The target is the nucleoid-associated protein FRY97_04200 from Bacteroidota.

Target sequence: MLGDMEERQKEMRKKLAEISVTGTSPEGAVTVTANANRQITDIAIDQEQLDWSDVEMVQDLVLAAVNQALELAAAKEAEETQRMVKDMLPPGLGNLGNLFG

Starting binder sequence: SSEEEEEKILESYKDEVVEVVKRVLRGFGIDDEELFKELKKVKASELVSFLKRLFSSLVKPENRQIILRAIEEGKNEDLKRRLLEAVYQ

This is the structural model for those sequences.
């Protein structure tokens, strides 16, 4: 049943890729979109907020937005993983009046 | 049958299987004492089936490592072997 297990794993990665998060630099000059599969999918820059003569500052803002997006993506993946673990619990446990409420 | 014998062996290790499952759940951030009390009411074979479903469904190596470490931390070498064989099926 390796094919069935491989297909389930593929569906999991696809599901995580559909969940998006957004990281931003201070003041919002740089916005980075990532998914829960930890892929960066977009970078948006507000040119008017940036001093393009100060490349080091621009780089720092991009770095901040990327790092925040990756942090949020990891948190979202962890939330989804925990939900999946709970959903796979044996049926008798799932009837305990909602283990989370 | 040999499946029936396996179920009996796993049930004889019930307390240890429960501890493995608790360590797995804690590794995923689930630390719920009422849930842990209820694990004792579930057949050991069903708890092992739960571990198998987790291992087959989780795609990232670090998540699989949470399960493997929970198994390896146990002291019962026969149970560890059985659990490792089960999850790698």
């Amino acid at each position: 049943m390796l094919g069935d297990m491989e297909e389930r794993q593929k569906e999991m990665r696809k599901k995580l890729a559909e969940i998006s998060v957004t990281g931003t630099s201070p003041e919002g000059a740089v916005t980075v979109t990532a998914n829960a599969n930890r892929q960066i999918t977009d970078i948006a820059i507000d040119q008017e907020q940036l001093d393009w003569s100060d490349v080091e500052m621009v780089q720092d803002l991009v770095l901040a937005a990327v790092n925040q997006a990756l942090e949020l993506a990891a948190a979202k993946e962890a939330e989804e993983t925990q939900r999946m673990v709970k959903d796979m619990l044996p049926p008798g446990l799932g009837n305990l009046g909602n283990l989370f409420g | 049958s040999s499946e029936e014998e396996e179920e009996k062996i796993l049930e004889s290790y019930k307390d240890e299987v429960v501890e493995v499952v608790k360590r797995v759940l804690r590794g995923f951030g689930i630390d719920d004492e009422e849930l842990f009390k209820e694990l004792k009411k579930v057949k050991a074979s069903e708890l092992v089936s739960f571990l198998k479903r987790l291992f087959s469904s989780l795609v990232k190596p670090e998540n699989r490592q949470i399960i493997l470490r929970a198994i390896e931390e146990g002291k019962n070498e026969d149970l560890k072997r059985r659990l490792l064989e089960a999850v790698y099926q």

All structures and effects on binding described here are computed predictions, not measurements.

The first step is S56R, in the binder's helix 3, and its predicted effect is neutral. The serine hydrogen-bonds to target R8 and, through its backbone, to Q9, whereas arginine only grazes Q9. The contacts do not explain why this loss is tolerated. The starting design remains the incumbent.

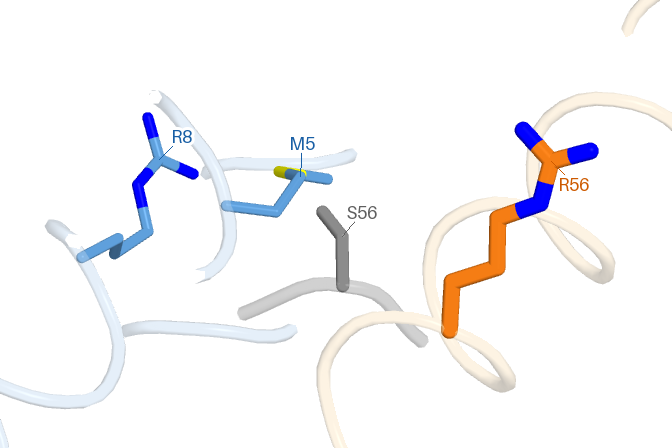
S56R near target M5 and R8, with the old side chain gray, the new one orange and target residues blue. Each close-up shows one of several predicted models, with close polar atoms joined by dashes; only those that persist from model to model count as bonds in the text.

V59P, in the loop after helix 3, has a positive predicted effect and becomes the incumbent. Valine packs against target Q9 and R13; proline keeps both and adds M12. Nearby, binder S57 gains target M84 and the backbone of binder L58 bonds to target Q9, though binder L54 loses M88. Proline restricts the backbone, so it may hold the loop in a shape that suits this target helix.

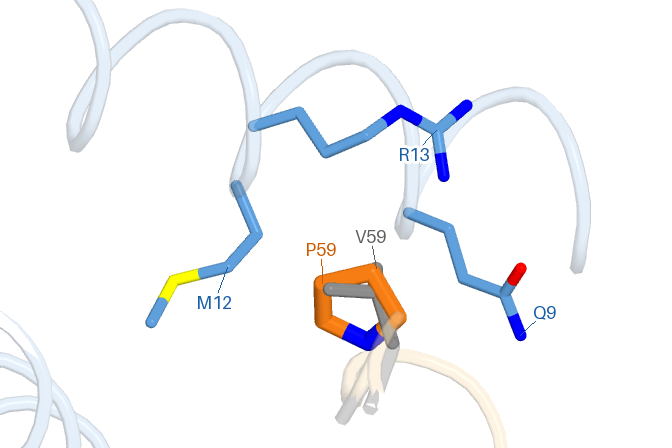
V59P with target Q9, M12 and R13.

For F50Y, in helix 3, the prediction is essentially unchanged, and phenylalanine stays. Both rings pack on target M88, L89 and P90. The added hydroxyl bonds to the backbone of target V85, while binder L25 loses contact with target L89. An extra hydrogen bond need not bring a net gain, since a polar group must shed water to form it.

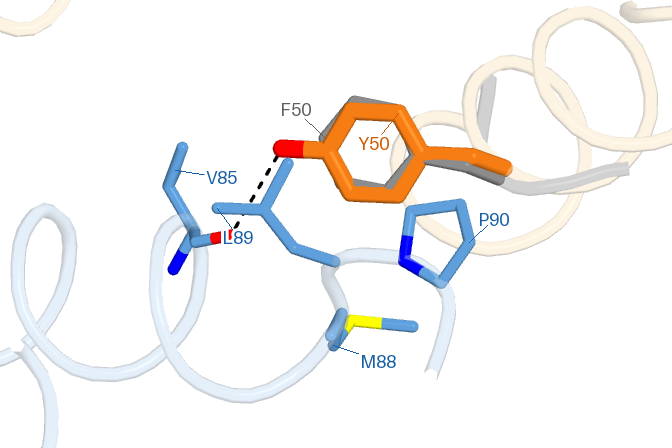
F50Y with target V85, M88, L89 and P90.

The predicted effect of P59N is negative. Proline's packing on target Q9, M12 and R13 gives way to a glancing contact with R13. Asparagine is more polar and flexible than proline, which supports the inference that this position favors a compact, nonpolar side chain.

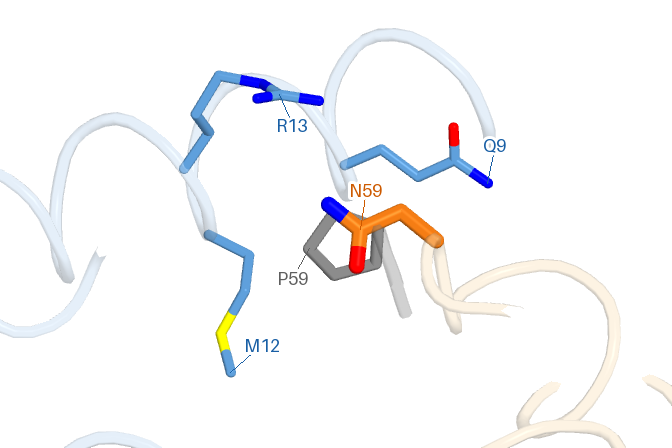
P59N with target Q9, M12 and R13.

At the neighboring loop position, L58V is negative in the prediction. Valine still packs on target M84, but leucine's backbone hydrogen bond to target Q9 disappears. Branching next to the backbone may disturb the loop. Binder K60 gains a salt bridge to target E77, which is not enough to compensate.

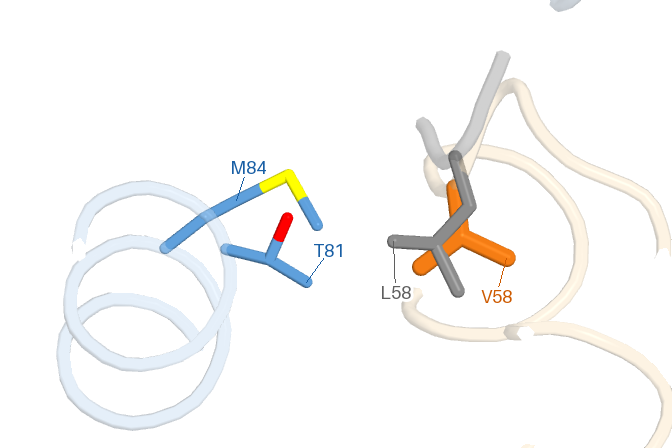
L58V with target T81 and M84.

L54F, in helix 3, has a negative predicted effect. Leucine packs on target V85, and the larger ring reaches T81, M84 and M88 as well. Elsewhere, however, binder L25 loses target L89, binder F28 loses target V85, and binder G29 loses its backbone bond to target Q82. The ring probably wedges helix 1 and the following loop away from the target.

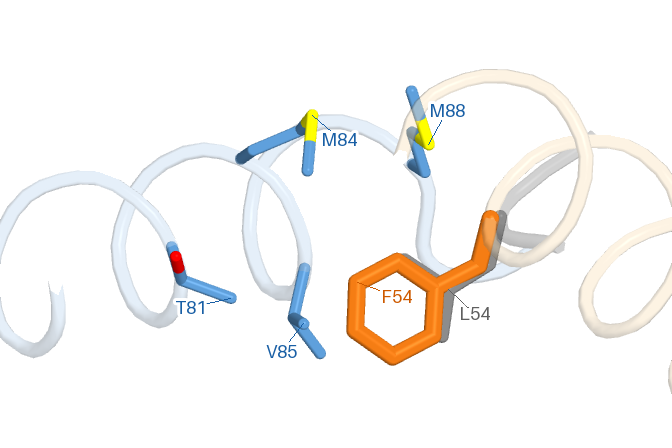
L54F with target T81, M84, V85 and M88.

The loop mutation D32N is neutral in the prediction and is not kept. Aspartate has no steady partner, while asparagine packs on F100, near the target's C terminus. A contact with a chain end, which is often mobile, may be worth little.

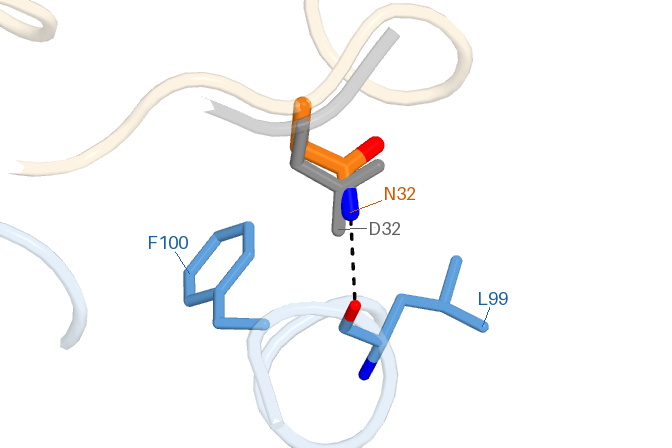
D32N with target L99 and F100.

With L25S, in helix 1, the predicted effect is negative. Leucine packs against target L89, which the small, polar serine scarcely reaches. Farther off, binder S56, S57 and L58 lose contacts with target M5, M84 and Q9, respectively. Since F50Y lost the L89 contact without penalty, the leucine may also matter for supporting the binder's fold.

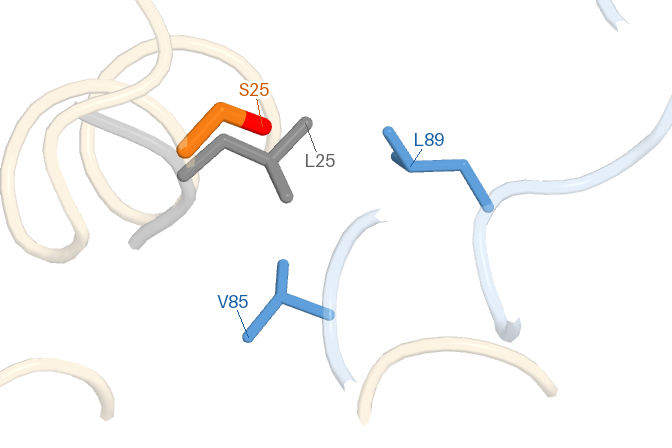
L25S with target V85 and L89.

A negative predicted effect follows from F50L. Leucine retains target M88 and L89 but misses P90, and binder P59 loses target M12. Aromatic rings stack well against proline. With tyrosine tolerated and leucine penalized, this position appears to need a ring broad enough to span the patch.

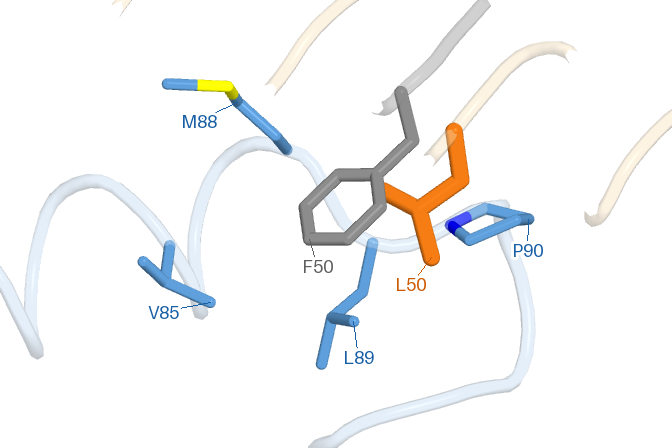
F50L with target V85, M88, L89 and P90.

F55I, in helix 3, makes no appreciable predicted difference and is set aside. Phenylalanine packs on target M5, whereas isoleucine only brushes Q9. Binder R53 and L54 gain packing on target M88 as other contacts lapse, so the changes may cancel.

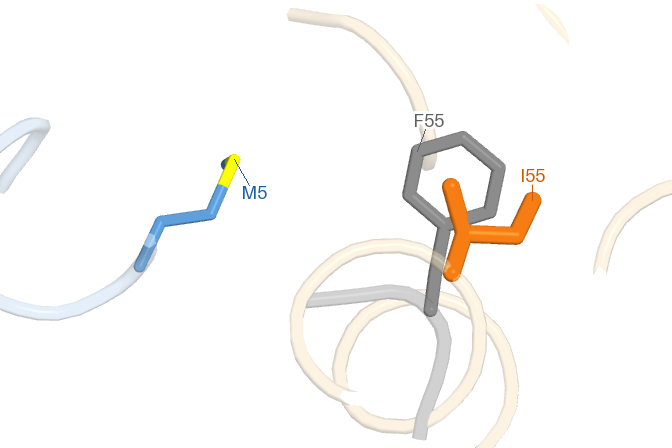
F55I with target M5.

The predicted effect of L58N is negative. Leucine packs on target M84 and bonds through its backbone to Q9; asparagine makes only faint contact with M5 and M84. Binder G29 also loses its bond to target Q82. An amide is probably a poor match for this methionine-rich surface, despite being close to leucine in size.

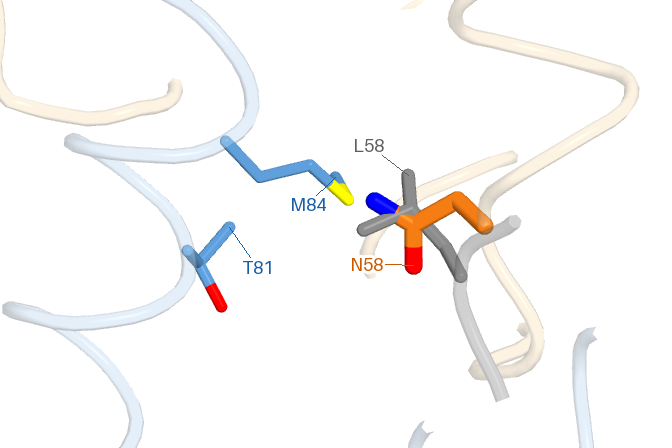
L58N with target T81 and M84.

Q89D, at the binder's C terminus, is predicted to be neutral and is not carried forward. Neither residue has a lasting contact with the target. The salt bridge between binder K60 and target E77 appears again, with no evident benefit.

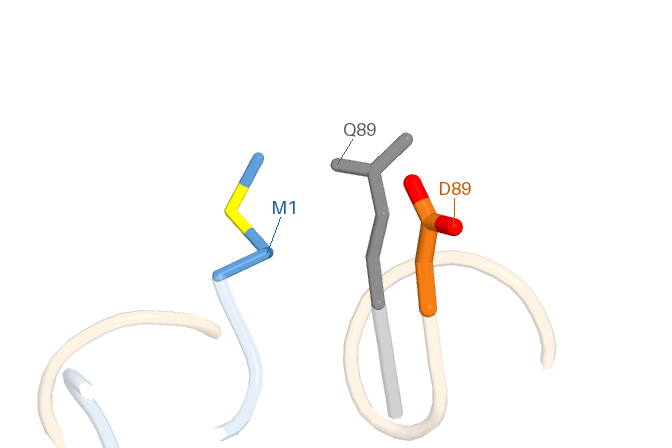
Q89D with target M1.

S56R, now made in the V59P background, has a negative predicted effect. Here serine packs on target M5 and hydrogen-bonds to R8, while arginine finds no steady partner. Binder P59 also loses target R13. A long, positive side chain may be hard to seat beside target R8, although the earlier neutral result shows that the cost is not consistent.

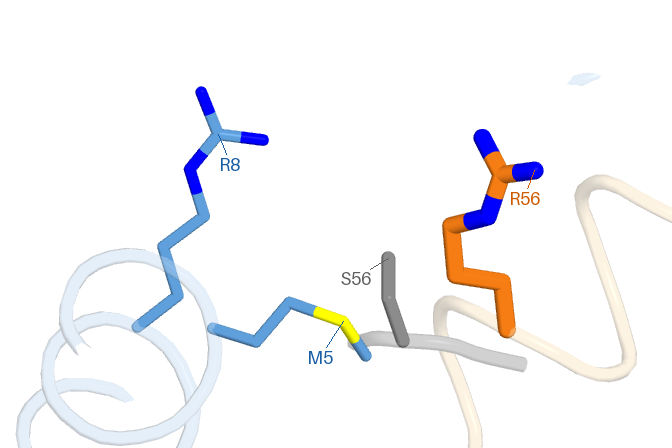
S56R with target M5 and R8.

For K60Y, in the loop after helix 3, the predicted effect is positive, making V59P/K60Y the incumbent. Lysine packs only on target E77. Tyrosine packs on R13, R38 and E77 and hydrogen-bonds to N37. Its ring can lie against the long side chains of these charged residues, and it removes a positive charge from beside two target arginines; both probably help. Binder L54 and L58 also gain target M88, while binder L25 loses target L89.

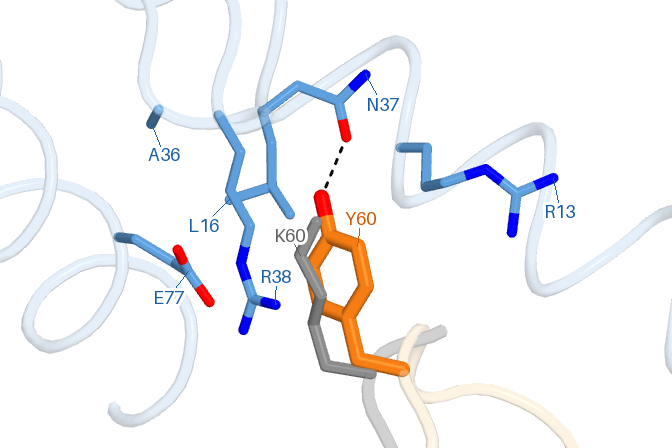
K60Y with target R13, L16, A36, N37, R38 and E77.

Made on this incumbent, S56R is neutral in the prediction, and serine stays. Arginine keeps the backbone bond to target Q9 but gives up the packing on M5 and the hydrogen bond to R8. In the three backgrounds tried it never helps, and serine's contacts seem to contribute only modestly.

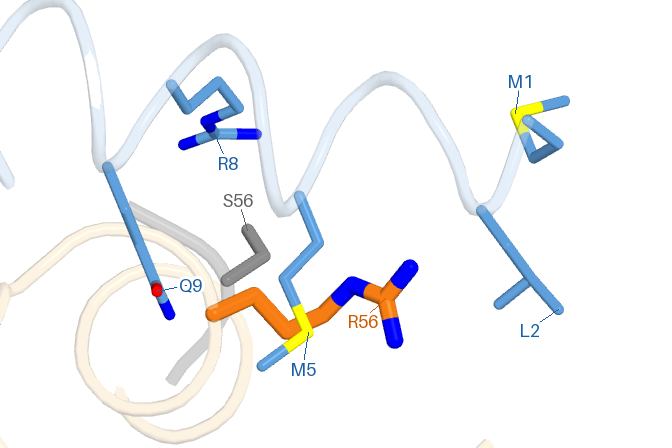
S56R with target M1, L2, M5, R8 and Q9.

N63Q, in helix 4, brings no real predicted change and is not adopted. Asparagine skims target T81, and the longer glutamine skims both E77 and T81. Neither amide engages firmly, which suggests a position at the rim of the interface.

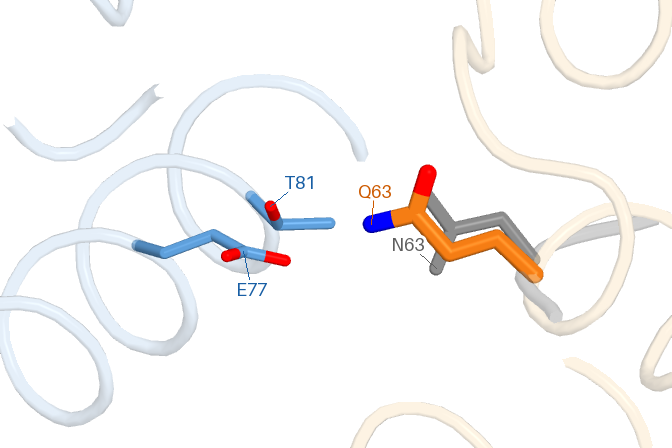
N63Q with target E77 and T81.

L58F has a negative predicted effect. Leucine packs on target M84 and M88, and phenylalanine adds M12, T81 and V85, while binder S56 loses its backbone bond to target Q9. The contacts alone do not account for the result, though the ring may crowd the site. Smaller, polar and larger replacements have all fared worse than leucine.

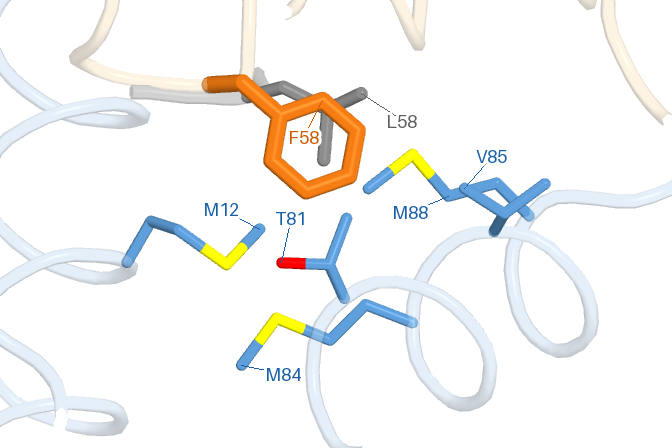
L58F with target M12, T81, M84, V85 and M88.

The best design is V59P/K60Y. It is predicted to be far better than the start, and its interface is modelled with confidence.

Final binder sequence: SSEEEEEKILESYKDEVVEVVKRVLRGFGIDDEELFKELKKVKASELVSFLKRLFSSLPYPENRQIILRAIEEGKNEDLKRRLLEAVYQ

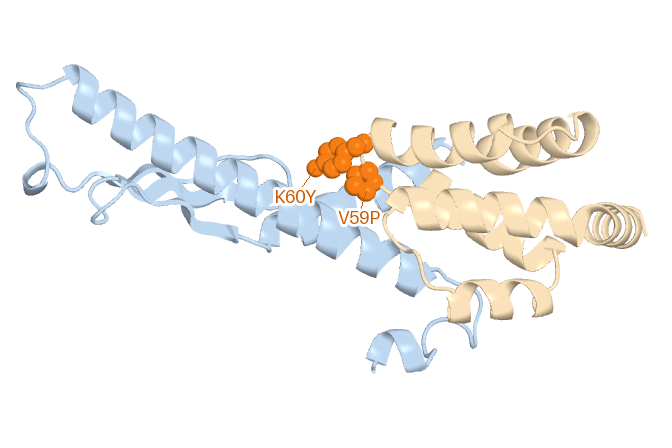
The final complex, with the target pale blue, the binder pale orange and the side chains changed from the start as orange spheres.

The predictions favor a binder that covers the target's nonpolar stretch from M84 to P90 with closely fitted side chains: an aromatic ring at binder position 50 and leucines at 54 and 58. Leucine is also preferred to serine at 25, although it makes no steady target contact in the final model. Binder F28, I30, L35, E38 and V42 extend the packing from target T81 to L96, but were not varied. In the loop after helix 3, the predictions favor proline at 59, against target M12 and R13, and tyrosine at 60, among target R13, N37, R38 and E77.

They disfavor aromatic bulk at 54 or 58, smaller side chains at 50 or 58, and the polar replacements tried at 25, 58 and 59. Arginine at 56 offers no predicted advantage, nor do the changes tried at 32, 55, 63 and 89. Against this target, added contacts appear to pay only when the side chain making them fits its site.